# Side-chain swaps in an antibody Fv against a DUF721 protein

The target is a DUF721 domain-containing protein from the unclassified Parcubacteria group.

Target sequence: MQGISGILKSTFNKRSVLSKQVQSGMIVEFVNELIHEYWGKKGAEQAKAKFIKNKILTIFTVNAGMSQEIKFKQNKILETVNTRFDERVLNQLKIVAGGIDKGDDIP

Starting Fv, with each chain numbered sequentially: VH: EVQLQQSGAELVKPGASVKLSCKASGYTSKFDVIHWVKQRPGRGLEWIGRIFPPLGSTKYNLKFKSKATLTVDKPSSTAYMQLSSLTSEDSAVYYCARDHLTSNHPFAYWGQGTTLTVSS VL: QAVVTQESALTTSPGETVTLTCRSSTGAVTTSNYANWVQEKPRHLFTGLIGGTSDRVPGVPARFSGSLIGNKAALTITGAQTEDEAIYFCALLYNSVYVFGGGTKLTVL

Backbone model:
């Protein structure tokens, strides 16, 4: 968790308790949980959401096959995330085959 | 194996407030939505509202918006519902329920209910 | 001010197929209403069965299925068992608000 923990409980504005960076991390974590729910442990090893920029979530996959699985569910994933967070937090998924093999693990 | 443990029965007087709790244990996700439901005999079920714990964001049935306040304590995995300005119409059994994401079920797992009696 | 309507009571026998329905006062039930089904057994034992019209909650027996039939949401129990005797509620989503039906008391004789 990359947070501003330990910072004043009241100073930011209570409505912004979750900074954009913290909210982005929650969205990434939620999408990785969705991947696990849809495709199980094997899917979670083959696809990882990593970051959001300009409401575009980048997901790295091990190969084109996993990329196609995610593309097939793309609209459902986007709808689920935006509904869960009560606003349009994502506009699009960017799916990139490769890169996942750099040893990033879900904790 | 989601388990929801609700607080015990309450007997209160009109005009008072009460705070009901719902603690989750077993396999849960911090992203699960927690719903609250009212049951009165012969009157079926009424959806009160829901809370999304990571943001603390809430949605309420308009009928309950001035009656109920939903909160959560994330470290303890405990959701709360405060009911204010109690009247006899608030006497009911109150349930918390958690959704299940991939079955799209808002009320997949239920607590045992808390009986609230408002009596003068 | 939507009203959700269910049969008040139905009777079936072990092994028979029974269908419970869930009607909306606002028109045909669609997948956008996220129809869901909940079972209540004695001593306030509530269990979610079917969500999103047709998706079973993990652990729910396969004899329970959900669908849309004739503008209504439907819960079908294929091969009813005596332990299926219970009250069954449906709920429909309208603009972020869930509305429950009145419940169907299913008797299995």
């Amino acid at each position: 968790m990359q947070g501003i923990s330990g910072i004043l409980k009241s100073t930011f504005n209570k409505r912004s308790v979750l900074s954009k960076q913290v909210q982005s991390g929650m969205i990434v974590e939620f999408v990785n949980e969705l991947i696990h729910e849809y495709w199980g442990k094997k899917g979670a090893e083959q696809a990882k959401a990593k970051f959001i920029k300009n409401k575009i979530l980048t997901i790295f996959t091990v190969n084109a096959g996993m990329s196609q699985e995610i593309k097939f569910k793309q609209n459902k994933i986007l709808e689920t995330v935006n509904t869960r967070f009560d606003e349009r937090v994502l506009n699009q998924l960017k799916i990139v085959a490769g890169g996942i093999d750099k040893g990033d693990d879900i904790p | 194996e989601v388990q929801l443990q609700q607080s015990g029965a309450e007997l209160v007087k009109p005009g008072a407030s009460v705070k009901l709790s719902c603690k989750a244990s077993g396999y849960t996700s911090k992203f699960d939505v927690i719903h609250w439901v009212k049951q009165r005999p012969g009157r079926g079920l009424e959806w009160i509202g829901r809370i999304f714990p990571p943001l603390g964001s809430t949605k309420y049935n308009l009928k309950f918006k001035s009656k109920a306040t939903l909160t959560v304590d994330k470290p303890s995995s405990t959701a709360y519902m405060q009911l204010s300005s109690l009247t006899s119409e608030d006497s009911a059994v109150y349930y918390c329920a958690r959704d299940h994401l991939t079955s799209n079920h808002p009320f997949a797992y239920w607590g045992q209910g808390t009986t609230l009696t408002v009596s003068s | 001010q939507a009203v959700v309507t269910q049969e008040s009571a139905l009777t079936t026998s072990p092994g028979e197929t029974v269908t419970l329905t869930c009607r909306s006062s606002t028109g045909a039930v669609t997948t956008s209403n996220y129809a869901n089904w909940v079972q209540e057994k004695p001593r306030h034992l509530f269990t979610g069965l079917i969500g999103g019209t047709s998706d079973r909650v993990p652990g729910v027996p396969a004899r329970f299925s959900g669908s849309l039939i004739g503008n209504k949401a439907a819960l079908t129990i294929t091969g009813a068992q005596t332990e299926d005797e219970a009250i069954y509620f449906c709920a429909l989503l309208y603009n972020s608000v869930y509305v429950f039906g009145g419940g169907t008391k299913l008797t299995v004789l």

All structures and effects of swaps described here are inferred from computational predictions and have not been measured.

## 1. Heavy S29V and F31Y

With heavy S29V and F31Y, both in CDR-H1, the Fv is predicted to bind more weakly than the starting design, which remains the reference. Valine loses the serine's hydrogen bond to target E33. Heavy F31 lies against target M26, E29 and F30, with a backbone hydrogen bond to target R84. Tyrosine keeps most of this and hydrogen-bonds to E29, but leaves M26. Either loss may outweigh the contacts gained here and elsewhere.

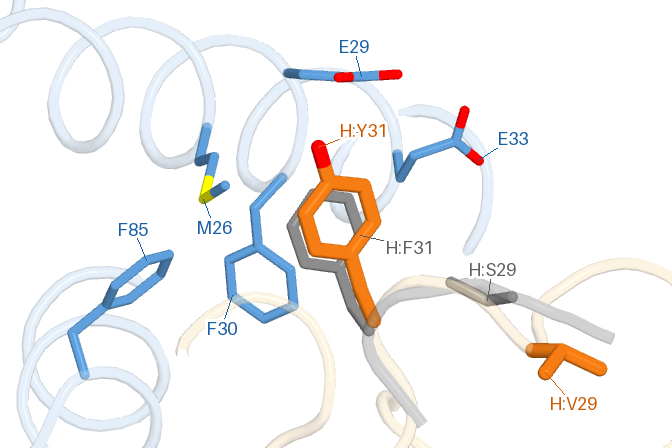
Heavy S29V and F31Y (old side chains gray, new orange) with target M26, E29, F30, E33 and F85 (blue). Each close-up shows one of several predicted models, with close polar atoms joined by dashes; a bond that most other predictions lack is treated as absent in the text.

## 2. Heavy F31R and L101W

Pairing heavy F31R with L101W in CDR-H3 is strongly disfavored by the calculation. In the reference, heavy L101 rests on target F30 and L34, sharing a hydrophobic patch with heavy F31. The variant cannot be placed reliably, but a charge and a bulky indole plausibly suit this patch poorly.

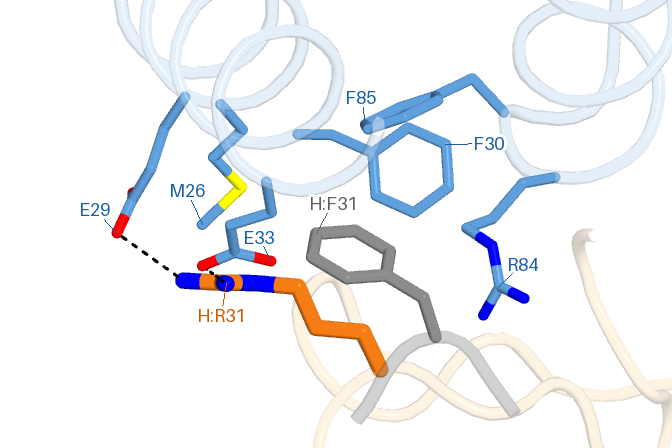
Heavy F31R with target M26, E29, F30, E33, R84 and F85.

## 3. Heavy D32N and L101P

Heavy D32N, in CDR-H1, and L101P are together predicted to destabilize the complex. Heavy D32 only grazes target R84, and the new contacts are uncertain. Removing a negative charge near that arginine could matter, as could replacing leucine with a short residue that constrains the backbone.

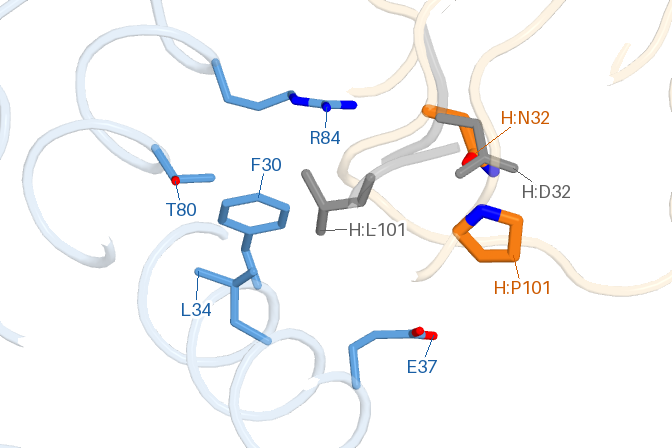
Heavy D32N and L101P, overlaid on the reference pose, with target F30, L34, E37, T80 and R84.

## 4. Heavy F31Y and L55T

A design combining heavy F31Y with L55T in CDR-H2 is predicted to bind far more weakly. Heavy L55 originally contacts target L18 and F85; the variant has no dependable geometry. Because F31Y also appears in the milder design 1, the small, polar threonine may add to the damage.

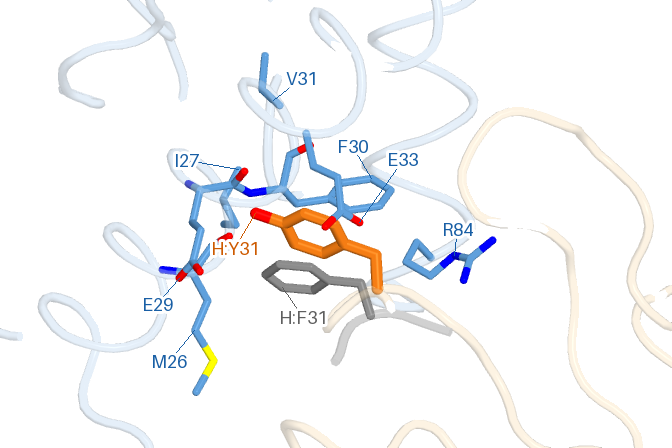
Heavy F31Y, overlaid on the reference pose, with target M26, I27, E29, F30, V31, E33 and R84.

## 5. Heavy F31N and L101P

Heavy F31N with L101P is predicted to destabilize the complex severely. Both original side chains cover target F30. Asparagine and proline probably leave it poorly covered, although the model settles on no clear arrangement.

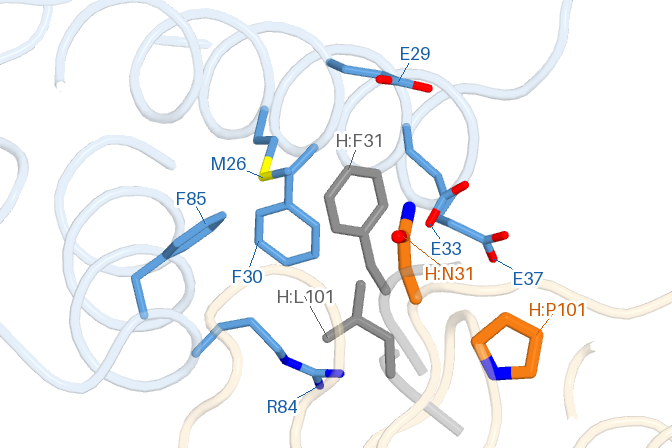
Heavy F31N and L101P, overlaid on the reference pose, with target M26, E29, F30, E33, E37, R84 and F85.

## 6. Heavy F31L and L101F

The reciprocal swaps heavy F31L and L101F are heavily disfavored by the calculation. Both partners of target F30 stay hydrophobic, yet the binding mode becomes uncertain. This suggests that the patch requires particular shapes as well as nonpolar surface.

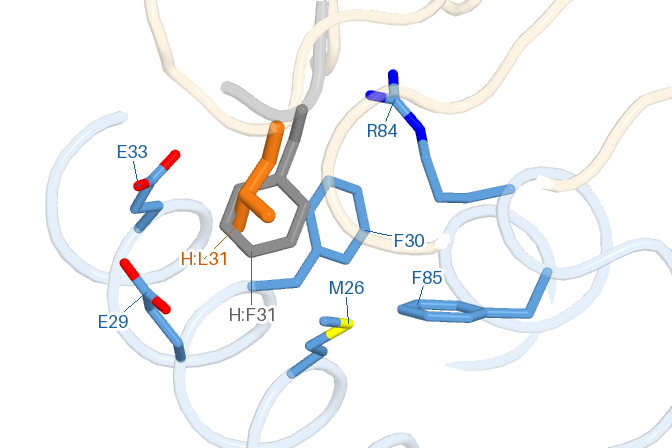
Heavy F31L with target M26, E29, F30, E33, R84 and F85.

## 7. Heavy S29A and F31Q

Carrying heavy S29A and F31Q, the Fv is predicted to bind much more weakly. Alanine lacks the hydroxyl to bond with target E33, and glutamine offers target M26 and F30 an amide in place of a ring. Without a trustworthy structure, this explanation rests on chemistry alone.

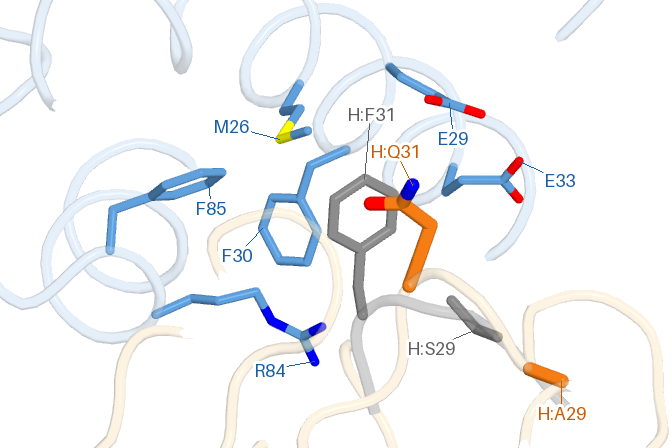
Heavy S29A and F31Q with target M26, E29, F30, E33, R84 and F85.

## 8. Heavy N104L and H105A

The CDR-H3 swaps heavy N104L and H105A are predicted to stabilize the complex, and both enter the reference. Where asparagine only brushes target K76, leucine settles against K76 and T80, presumably using their aliphatic portions. Heavy position 105 makes no lasting contact before or after. Elsewhere, light D55 gains a salt bridge to target K76, heavy L55 meets target M26, and light Y34 leans on target E79. The leucine is a plausible cause, but neither swap is tested alone.

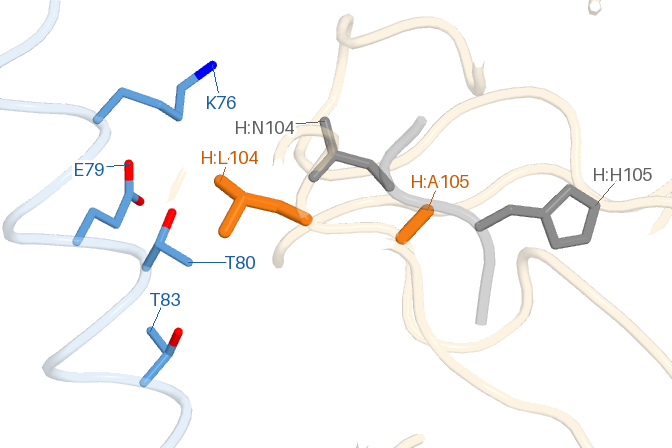
Heavy N104L and H105A with target K76, E79, T80 and T83.

## 9. Heavy F31L and L55I

With heavy F31L and L55I, the design is predicted to bind far more weakly than the new reference. Both original residues touch target M26, and heavy L55 also reaches target F85. The new contacts cannot be assigned, but losing the ring and shifting a branch point may spoil the fit.

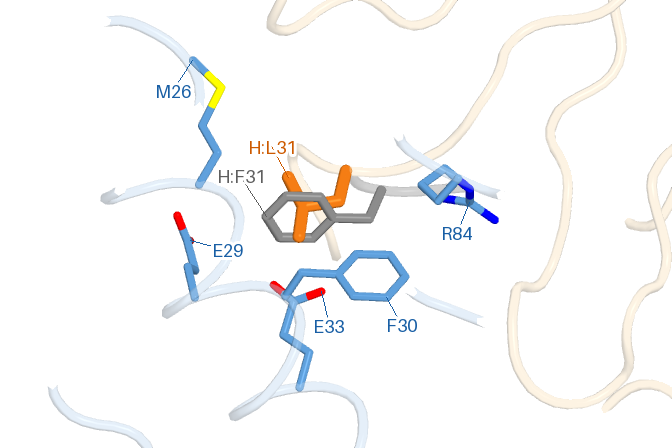
Heavy F31L with target M26, E29, F30, E33 and R84.

## 10. Heavy F31S and light Y34R

Heavy F31S, together with light Y34R in CDR-L1, is disfavored by the calculation. Of the phenylalanine's partners, serine retains only target F30. Arginine hydrogen-bonds to target T83 but gives up the tyrosine's hydrogen bond and packing with target E79. Heavy L101 spreads onto target E33 and E37, though the contacts do not clearly explain why the penalty is milder than in most designs lacking heavy F31.

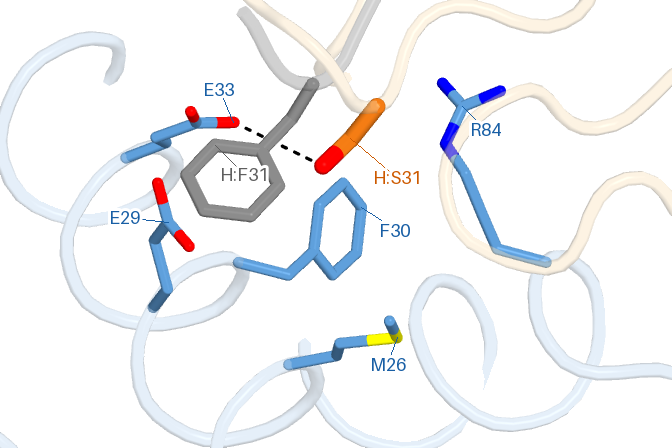
Heavy F31S with target M26, E29, F30, E33 and R84.

## 11. Heavy V33I and light L93K

Heavy V33I in CDR-H1 and light L93K in CDR-L3 give a design that is predicted to bind more tightly and becomes the reference. Isoleucine sits against target R84 as valine does, and lysine just reaches target T83, whereas leucine has no stable contact. Light Y34 gains a hydrogen bond to T83, and light S96 replaces heavy S57 in bonding to target D86. The benefit may be indirect, or reflect added positive charge near that aspartate.

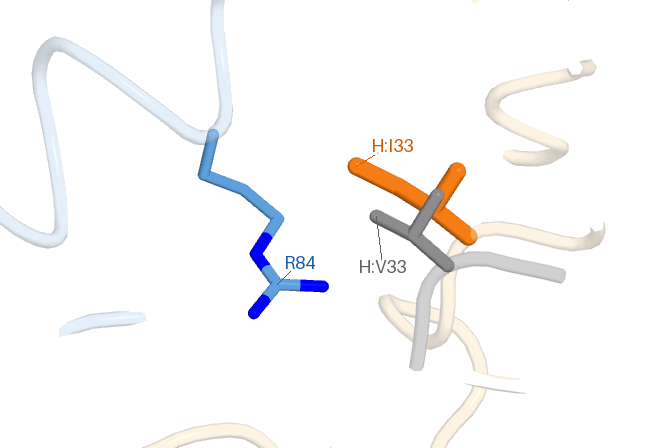
Heavy V33I with target R84.

## 12. Heavy P54A and L104N

Heavy P54A in CDR-H2 and the reversion L104N leave predicted binding essentially unchanged, so the reference stands. Contact fades between heavy position 54 and target M26, and between heavy position 104 and target K76 and T80. This packing appears dispensable, which cautions against crediting leucine alone for design 8.

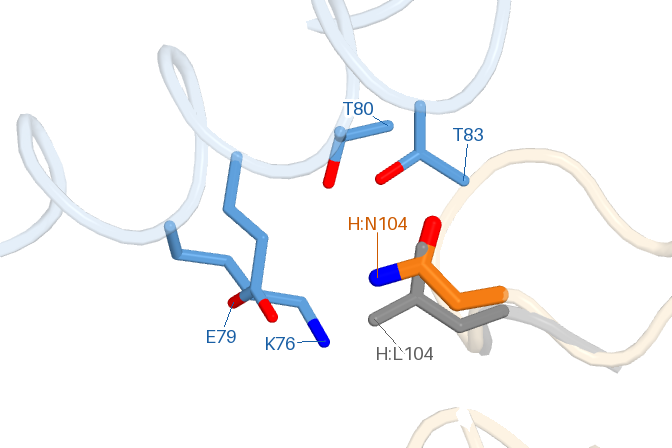
Heavy L104N with target K76, E79, T80 and T83.

## 13. Heavy I33T and D99P

Heavy I33T with D99P in CDR-H3 is favored by the calculation, and both swaps are carried forward. Threonine largely withdraws from target R84, while proline trades the aspartate's salt bridge to R84 for packing against it. Heavy F31 gains contact with target F85, and heavy L101 with target L34. Proline may shape the loop to seat these hydrophobic residues better, although its effect cannot be separated from the threonine's.

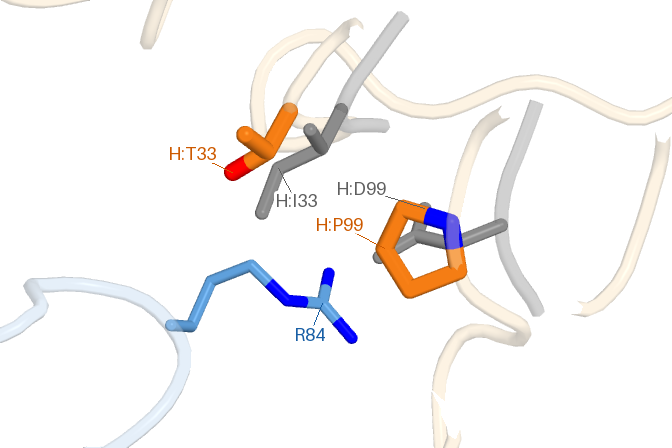
Heavy I33T and D99P with target R84.

## 14. Heavy L55I and P99Y

Introducing heavy L55I and P99Y is predicted to destabilize the complex. Isoleucine keeps target M26 and adds Q21, while tyrosine keeps target R84 and adds T83. However, R84 loses its contacts with heavy F31 and F52, engaging heavy D32 and S103 instead, and light Y34 loses its hydrogen bond to target E79. The larger ring may disturb the arrangement around the arginine.

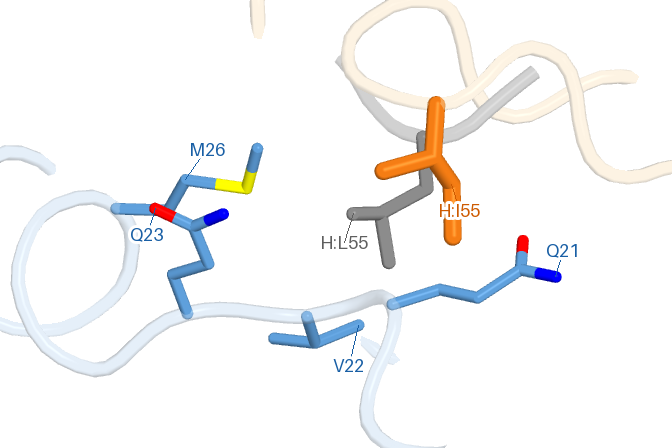
Heavy L55I with target Q21, V22, Q23 and M26.

## 15. Heavy R50V and light D55K

With heavy R50V in CDR-H2 and light D55K in CDR-L2, the Fv is predicted to bind more weakly. Valine abandons the salt bridge to target D86. Lysine breaks the one to target K76 and scarcely reaches target E79. Lost charge pairing is the likely cost, despite a new bridge from heavy D32 to target R84.

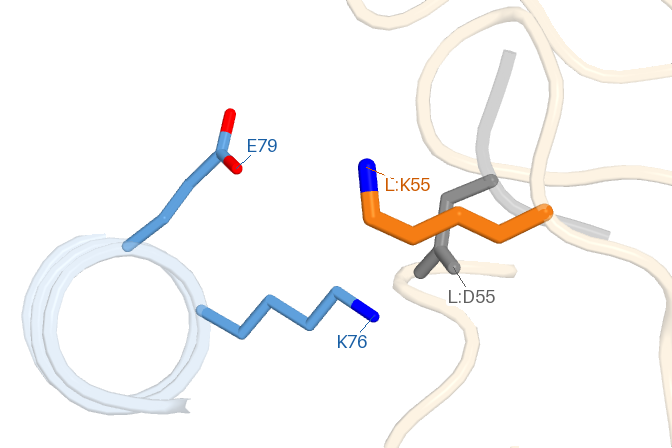
Light D55K with target K76 and E79.

## 16. Heavy F52Y and T102Q

Heavy F52Y in CDR-H2 and T102Q in CDR-H3 are predicted to destabilize the complex greatly. Glutamine preserves the threonine's contacts with target E37, Y38 and K76 and adds a hydrogen bond to the E37 backbone. Tyrosine stays on target F85 but leaves target R84, which also loses its backbone hydrogen bond with heavy F31. As in design 14, disruption around R84 is a possible cause, though either swap could be responsible.

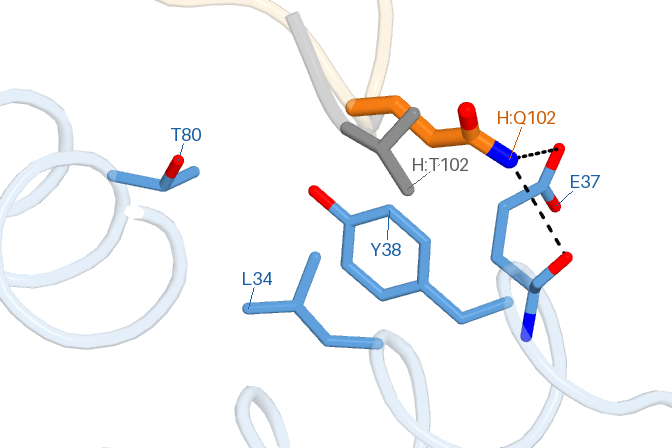
Heavy T102Q with target L34, E37, Y38 and T80.

## What the target asks of a binder

The best design overall is design 13, which carries heavy V33T, D99P, N104L and H105A with light L93K. It is predicted to bind far more tightly than the start.

Final sequence: VH: EVQLQQSGAELVKPGASVKLSCKASGYTSKFDTIHWVKQRPGRGLEWIGRIFPPLGSTKYNLKFKSKATLTVDKPSSTAYMQLSSLTSEDSAVYYCARPHLTSLAPFAYWGQGTTLTVSS VL: QAVVTQESALTTSPGETVTLTCRSSTGAVTTSNYANWVQEKPRHLFTGLIGGTSDRVPGVPARFSGSLIGNKAALTITGAQTEDEAIYFCALKYNSVYVFGGGTKLTVL

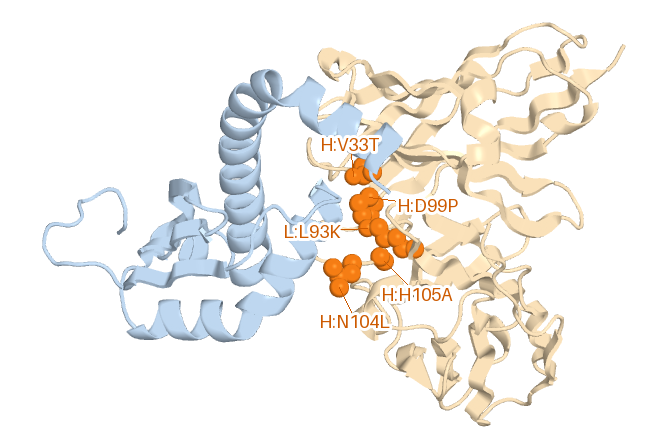
The final complex, with the target pale blue, the binder pale orange and side chains that differ from the start as orange spheres.

The predictions favor closely fitted hydrophobic cover over target M26, F30, L34 and F85, supplied by phenylalanine at heavy 31 and 52 and leucine at heavy 55 and 101. Every design altering one of these fares worse, even with conservative chemistry, although always alongside a second swap. Around target R84, they favor packing from heavy F52 and a compact P99, with backbone hydrogen bonds involving heavy F31, H100 and L101. A salt bridge from heavy 99 appears unnecessary.

The surrounding charges are best matched by complementary partners: heavy K30 for target E29, heavy R50 and light K93 for target D86, and light D55 for target K76. Hydroxyl-bearing heavy Y27, heavy S29, light Y34 and light S96 bond to target E37, E33, E79 and D86, respectively. Heavy 54 and 104 seem more tolerant. The calculations argue against polar or reshaped side chains in the hydrophobic core, bulk beside target R84, and breaking the outer charge pairs together.